Side-chain variants of a minibinder against a DUF1801 domain-containing protein

Target, a DUF1801 domain-containing protein from Gammaproteobacteria: MSNNRINSLLEDIRHQSEERYALVQALREMIASAGDDVTEEVKYGGFLFSSQRDFAGVFSYTRHVSVELSEGARLDDPHNVLEGGGKHRRHIKLQSLADIEQKQVGEYVRAAYRHQS

Starting binder, 94 residues: QEAKLKKKLDELRKKAEVVTPENLESLMDQLTFAAKAYADFSKDEANAYKGLGEKKLEKEYKEKSNAGDKIIEAFFIGNKPDVDEVIKLLKEIQ

Computed backbone of the complex, before any changes:
């Protein structure tokens, strides 16, 4: 059931943009690797990741991909890449695979995973 | 472009006021994408006014971008969607 929705959303994204599809796949792999207990589901038009609770998400929008961090407001932002005006949630905008390293996305994902435990 | 985005958000507000369990997920998907479009448009406008030295307009559009972000946050998982809060936030945009 959840794999069917994941695959369906992936195919929709791929149909729209091979570049955004590749970026989404790289981000999904990175976030899933944050811990052995990470689960993934499709909600709100994106891929949401949980362990003890939700901590991250990947959303493919028209002009970029967004990594969402559920408690991003509580994270240090040493590279000044966190955006968002909510009380808790922050996001990182990505335009290409190179942005994953350039914006240090892995650092923020690992911090978000640790913070929710 | 701003008027179109606000009109779309107001249409979704009306749907939210009569939301049912059957259409909640579809409404949340639509609101996520519409609120993101509004937040992104508003941030682009804020950046443009910053480049022109228009501090009052820059601040105004930063606040609009934040409003879009708050709408999305009200639907985010981990907490139950707060439809009443979403409706309140959508009214404030108008």
């Amino acid at each position: 059931m959840s794999n069917n929705r994941i695959n369906s959303l992936l195919e929709d994204i791929r149909h729209q943009s091979e570049e955004r599809y590749a970026l989404v796949q790289a981000l999904r792999e990175m976030i899933a690797s944050a811990g052995d207990d990470v689960t993934e589901e499709v909600k709100y038009g994106g891929f949401l990741f949980s362990s003890q609770r939700d901590f991250a998400g990947v959303f493919s929008y028209t002009r970029h991909v967004s990594v969402e961090l559920s408690e991003g407001a509580r994270l240090d932002d040493p590279h000044n890449v966190l955006e968002g005006g909510g009380k808790h949630r922050r996001h990182i905008k990505l335009q290409s695979l190179a942005d994953i390293e350039q914006k240090q996305v892995g650092e923020y994902v690992r911090a978000a995973y640790r913070h929710q435990s | 472009q701003e008027a179109k985005l606000k009109k779309k958000l107001d249409e979704l507000r009306k749907k939210a006021e009569v939301v049912t369990p059957e259409n909640l997920e579809s409404l949340m998907d639509q609101l996520t994408f519409a609120a993101k479009a509004y937040a992104d448009f508003s941030k682009d406008e804020a950046n443009a006014y910053k480049g022109l030295g228009e501090k009052k307009l820059e601040k105004e559009y930063k606040e609009k971008s934040n409003a879009g972000d708050k709408i999305i946050e009200a639907f985010f998982i981990g907490n139950k969607p707060d439809v009443d809060e979403v409706i309140k936030l959508l009214k404030e945009i108008q």

The site on the target includes strand residues Leu48, Phe59, Tyr61 and Lys93, a loop bearing Tyr44 and Gly45, and a glycine-rich loop from Glu83 to Arg89. The binder meets it mainly with helices 2 and 3. All structures here are computed models of the two proteins together, and all binding outcomes are predicted from them, not measured. Each round makes one or two swaps in the template, the best design so far, and is judged against it.

Round 1 makes D29K in helix 2, where Asp29 lies against target Tyr44 and hydrogen-bonds to the backbone of Tyr44 and Gly45. The result is a large predicted gain, and the variant becomes the template. Lys29 rests on both residues without those bonds. Binder Glu25 now reaches Tyr44, while binder Phe75 loses a backbone hydrogen bond and Ile77 loses its contacts. Lysine's long aliphatic stem may suit this loop better than a short carboxylate.

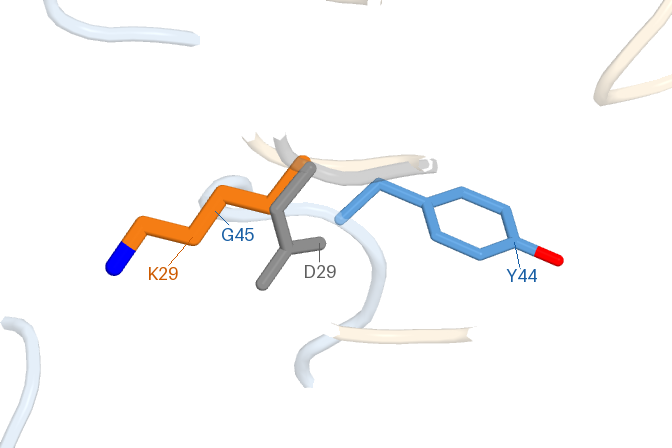
D29K beside target Tyr44 and Gly45, with the old side chain gray, the new one orange and target residues blue. The close-ups each come from a single predicted structure, whose polar contacts are dashed; some don't hold up in repeat predictions, and the text doesn't count them.

Round 2 pairs K36F with D44E in helix 2. Lys36 touches target Tyr61 and His64, hydrogen-bonds to His91 and sits near the like charge of Lys93, while Asp44 forms a salt bridge with target Arg63. Predicted affinity is essentially unchanged, so the template stays. Phe36 contacts Tyr61, His64 and Lys93, but Glu44 only grazes Arg63. Relief of charge repulsion could be offset by the lost bridge.

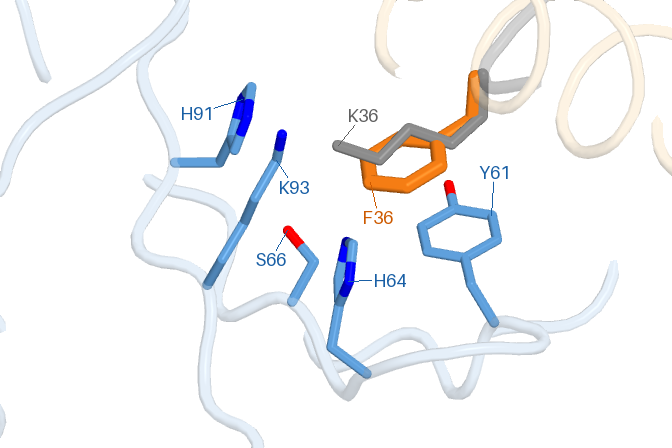
K36F among target Tyr61, His64, Ser66, His91 and Lys93.

Round 3 combines D69R and F76W in helix 3. Asp69 lies on target Gly84 and Gly85, bonding to the latter's backbone, and Phe76 sits among target Tyr44, Leu48, Phe59 and Arg89. The pair is strongly disfavored by the calculation. The binder cannot be placed reliably, so no new contacts can be read. Either charge reversal at the loop or crowding by the larger ring might be responsible.

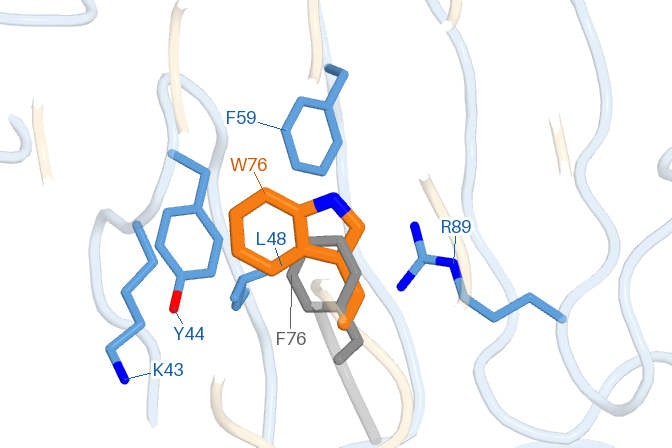
F76W, laid onto the template's pose, with target Lys43, Tyr44, Leu48, Phe59 and Arg89.

Round 4 changes the same phenylalanine alone, placing F76V in that largely hydrophobic cluster. A large predicted loss follows, and the model again settles on no trustworthy arrangement. Short, beta-branched valine probably cannot span the distance to the target surface that the ring covers.

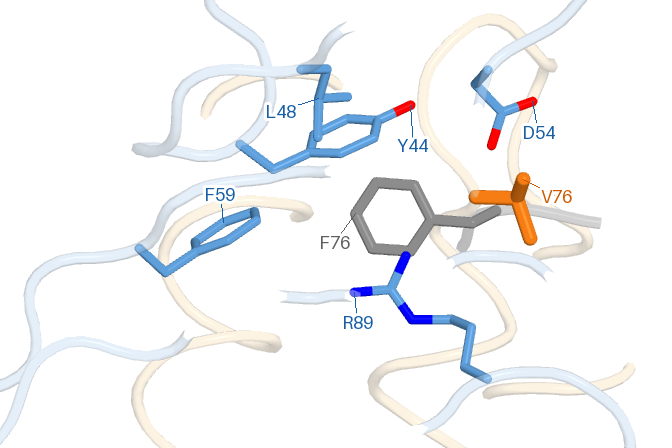
F76V, superposed on the template's pose, with target Tyr44, Leu48, Asp54, Phe59 and Arg89.

Round 5 introduces E25Y and D40L in helix 2. Glu25 pairs with target Arg5 and touches Tyr44, and Asp40 pairs with target Lys93. Together the swaps are predicted to impair binding severely, leaving the binder's position uncertain. Removing both salt bridges is a plausible cause, though the share of each swap is unknown.

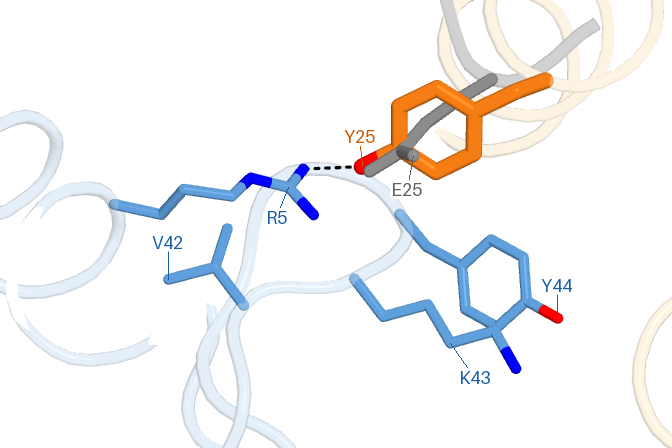
E25Y near target Arg5, Val42, Lys43 and Tyr44.

Round 6 takes E25Y with F33W, also in helix 2, where Phe33 covers target Gly45 and Tyr61. Predicted affinity is lower. Tyr25 gives up the Arg5 bridge to lie against target Lys43 and Tyr44, bonding to the Tyr44 backbone, while Trp33 keeps the old ring's partners. The extra aromatic bulk may fit poorly, but neither swap is tested alone.

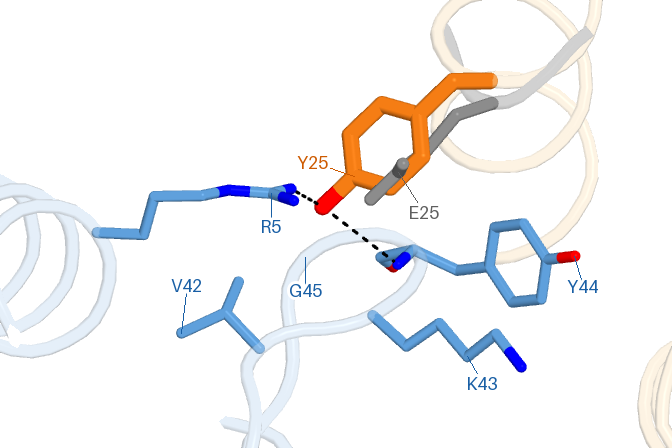
E25Y with target Arg5, Val42, Lys43, Tyr44 and Gly45.

Round 7 makes K36Q and K70Q. Lys36 still contacts target Tyr61, His64 and His91 close to Lys93, and Lys70 in helix 3 only brushes target Gly85 and Gly86. The calculation favors this pair, and both swaps enter the template. Gln36 retains just the Tyr61 contact, and Gln70 hydrogen-bonds to the Gly85 backbone. Less repulsion near Lys93, the new bond, or both could account for the result.

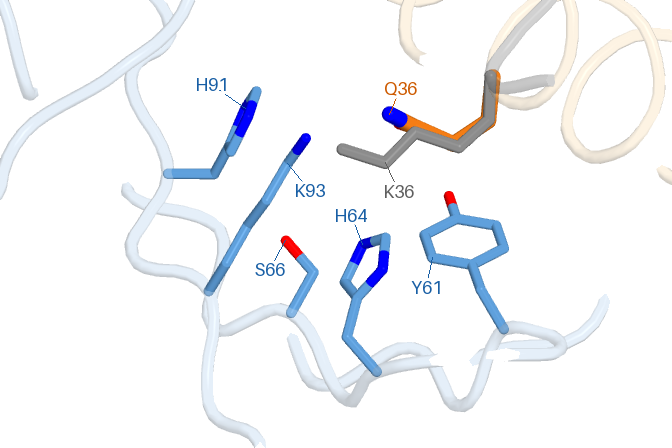
K36Q among target Tyr61, His64, Ser66, His91 and Lys93.

Round 8 places N79P in the loop after helix 3, where Asn79 has no lasting contact with the target. The prediction hardly moves, and the swap is not kept. Pro79 merely skims target Lys43, suggesting that this side chain contributes little to the interface.

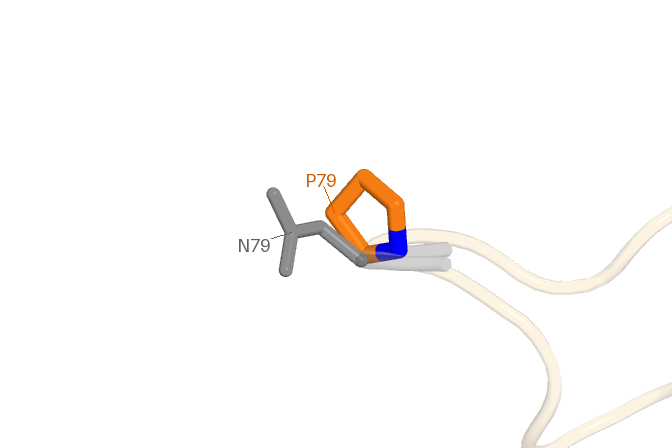
N79P, with no target residue near enough to be drawn.

Round 9 makes P81L at a nearby loop proline that leans on target Tyr44. This swap is predicted to impair binding. Leu81 scarcely reaches Tyr44, binder Thr32 leaves target Tyr61, and binder Gln70 loses its bond to Gly85. Proline's rigid ring may hold the loop in a shape that helps seat the wider interface.

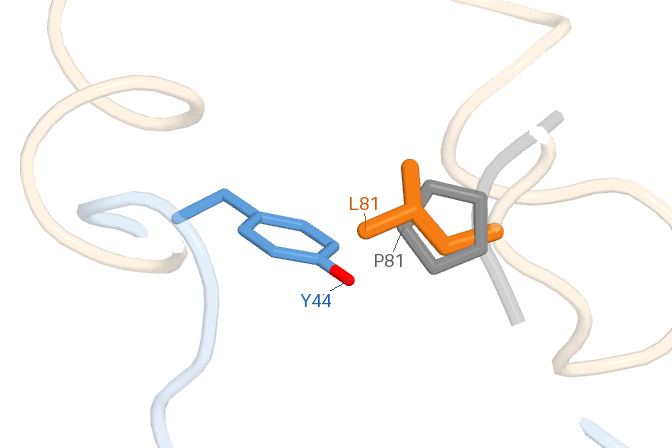
P81L beside target Tyr44.

Round 10 shortens a helix 3 side chain with E73D. Glu73 runs along target Gly86 to Arg89, hydrogen-bonding to the backbone of Lys87, His88 and Arg89. The outcome is a predicted loss. Asp73 keeps the Lys87 and His88 bonds and forms a salt bridge with Arg89, but loses the Arg89 backbone bond and much of the packing. Binder Gln70 also lets go of Gly85. Glutamate's extra methylene probably sets the carboxylate deeper among the loop's amides.

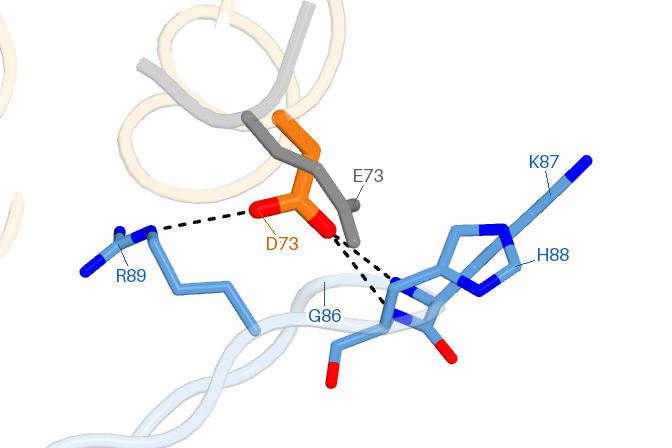
E73D against target Gly86, Lys87, His88 and Arg89.

Round 11 joins F33Y to Q70H. In this template Phe33 rests on target Tyr61, and Gln70 bonds to the backbone of target Gly85. Predicted affinity is much lower. Tyr33 leaves Tyr61 to touch and hydrogen-bond to target Gly45, and His70 makes only glancing contact with Gly85. The new bond apparently cannot make up for the lost aromatic packing, the lost loop bond, or both.

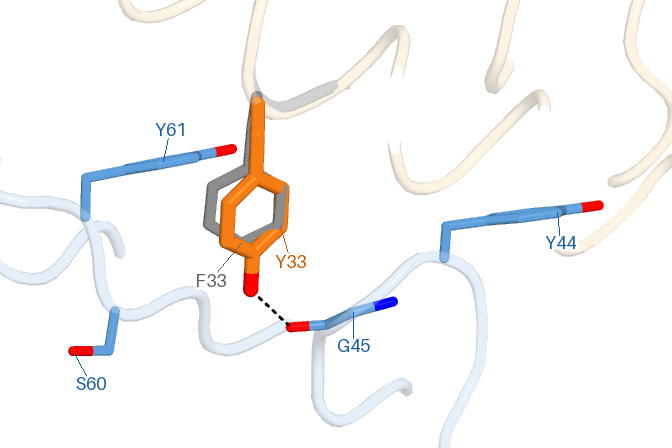
F33Y with target Tyr44, Gly45, Ser60 and Tyr61.

Round 12 tests F75W in helix 3, where Phe75 sits against target Tyr44. The swap is disfavored by the calculation. Trp75 still touches Tyr44, and binder Ile72 gains contact with target Arg89, so the contacts do not explain the loss. The indole may simply be too bulky here.

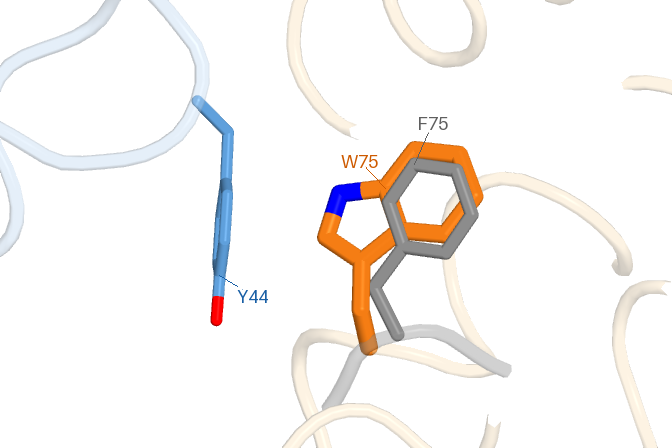
F75W beside target Tyr44.

Round 13 brings M28F and K29W into helix 2. Met28 and Lys29 both contact target Tyr44, and Lys29 also meets Gly45. The pair gives a large predicted loss. Phe28 stays on Tyr44, and Trp29 adds target Leu9 and Val42 to the lysine's partners. Touching more residues does not help here, perhaps because adjacent rings crowd the loop or because the lysine's charge matters.

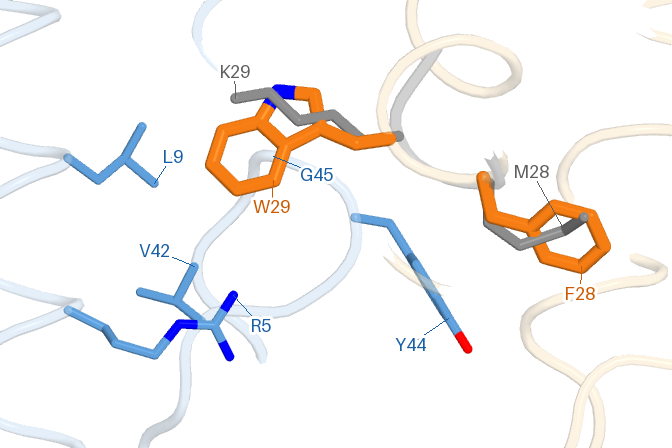
K29W and M28F with target Arg5, Leu9, Val42, Tyr44 and Gly45.

Round 14 returns to Phe75 and its contact with target Tyr44, this time with F75I. The swap is predicted to improve binding and joins the template. Ile75 keeps the contact, and the backbone of binder Asn79 gains a hydrogen bond to target Lys43, although binder Thr32 leaves target Tyr61. Taken with the tryptophan result, this suggests that a compact hydrophobic side chain lets the neighboring binder loop settle closer.

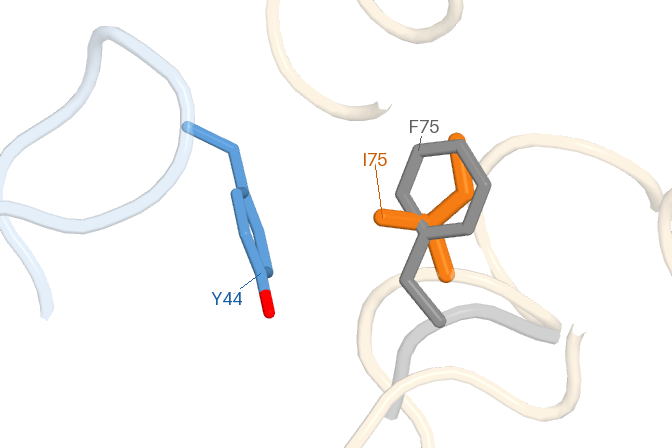
F75I beside target Tyr44.

Round 15 makes Q70R at the glutamine bonded to the backbone of target Gly85. Predicted affinity holds about level, and the template is retained. Arg70 makes the same bond. Because lysine and histidine hardly engage the loop, that bond may matter more here than charge.

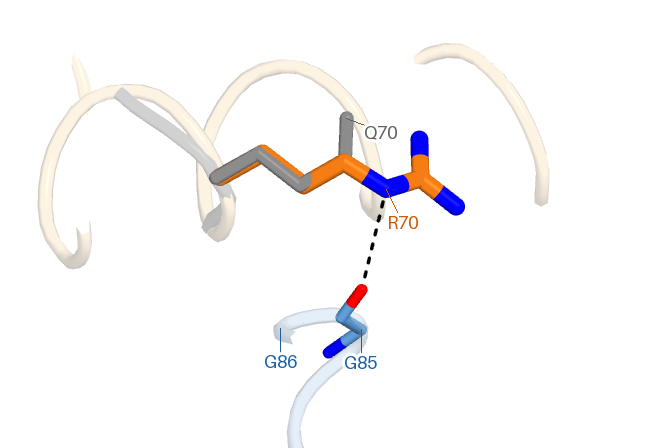
Q70R next to target Gly85 and Gly86.

Round 16 applies F76R to the ring lying among target Tyr44, Leu48, Phe59 and Arg89. The calculation shows no clear preference, so Phe76 stays. Arg76 keeps the Phe59 contact and forms a salt bridge with target Glu68, though it approaches the like charge of Arg89. Binder Thr32 and Glu73 pick up target Tyr61 and His88, respectively. Unlike valine, arginine has reach, and its ion pair may compensate for the packing it gives up.

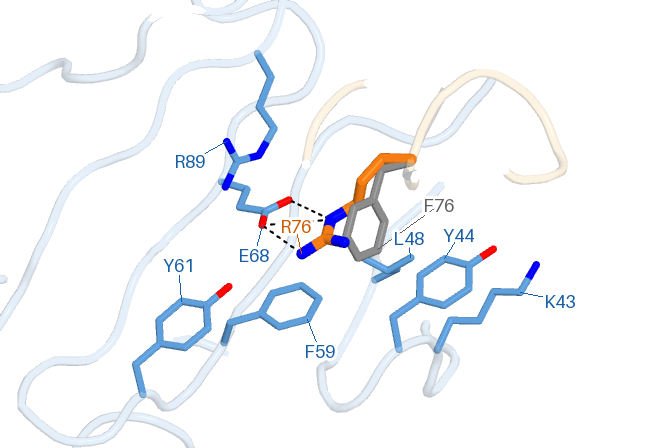
F76R among target Lys43, Tyr44, Leu48, Phe59, Tyr61, Glu68 and Arg89.

Round 17 uses E25Q to neutralize the glutamate that pairs with target Arg5 and touches Tyr44. There is no appreciable predicted change, and the swap is set aside. Gln25 stays on Tyr44 without the salt bridge. That bridge thus seems dispensable, so the E25Y losses more likely arise from tyrosine itself or from the accompanying swaps.

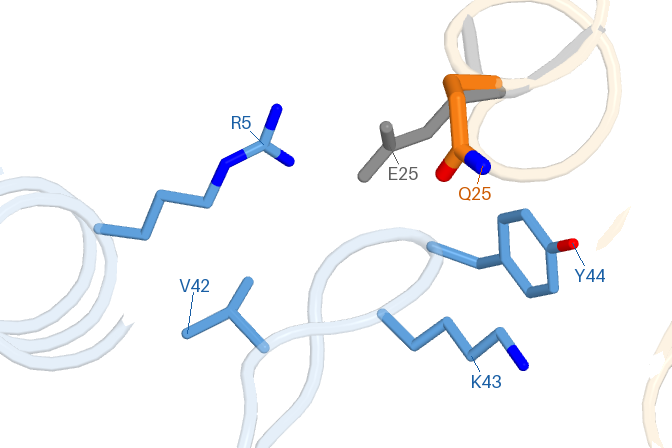
E25Q near target Arg5, Val42, Lys43 and Tyr44.

Round 18 tries F76L, again replacing the ring that meets target Tyr44, Leu48, Phe59 and Arg89. Predicted binding is comparable, and the template stands. Leu76 keeps all these partners except Leu48, and binder Glu73 gains contact with target His88. Reach appears to matter more than aromaticity, although valine is tested only in an earlier template.

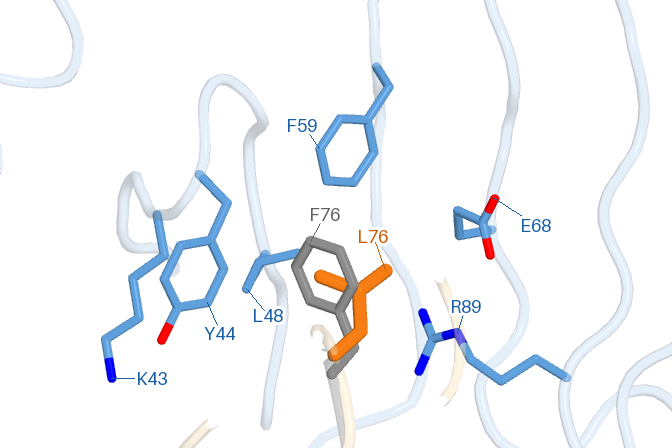
F76L among target Lys43, Tyr44, Leu48, Phe59, Glu68 and Arg89.

The best design overall is the round 14 variant, which carries D29K, K36Q, K70Q and F75I and has a much higher predicted affinity than the start. Its interface is modeled with confidence.

Final binder: QEAKLKKKLDELRKKAEVVTPENLESLMKQLTFAAQAYADFSKDEANAYKGLGEKKLEKEYKEKSNAGDQIIEAIFIGNKPDVDEVIKLLKEIQ

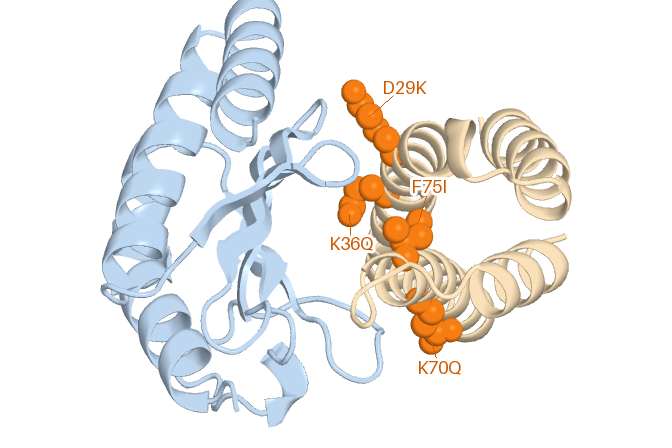
The final complex, with the target pale blue, the binder pale orange and side chains that differ from the start as orange spheres.

The predictions favor a binder that surrounds target Tyr44 with moderately sized side chains: Met28, Lys29, Ile75 and Pro81. Lysine in place of aspartate at 29 is the clearest single gain, and at 75 isoleucine outranks phenylalanine, which outranks tryptophan. Binder position 76 appears to need enough length to reach target Phe59, with phenylalanine, leucine and arginine all serving. Along the target's glycine-rich loop, the favored designs hydrogen-bond to the backbone through Asp69, glutamine or arginine at 70, and glutamate at 73. They also keep Phe33 and Gln36 on target Tyr61, and pair binder Asp40, Lys43 and Asp44 with target Lys93, Glu83 and Arg63, though none of these contacts is tested in isolation.

Glutamine at 25 and proline at 79 are tolerated. The calculations argue against valine at 76, aspartate at 73, tryptophan at 75 and leucine at 81. They also disfavor every variant with a new or larger aromatic at 25, 28, 29, 33 or 76, including those carrying D40L or D69R, but that evidence comes only from paired swaps.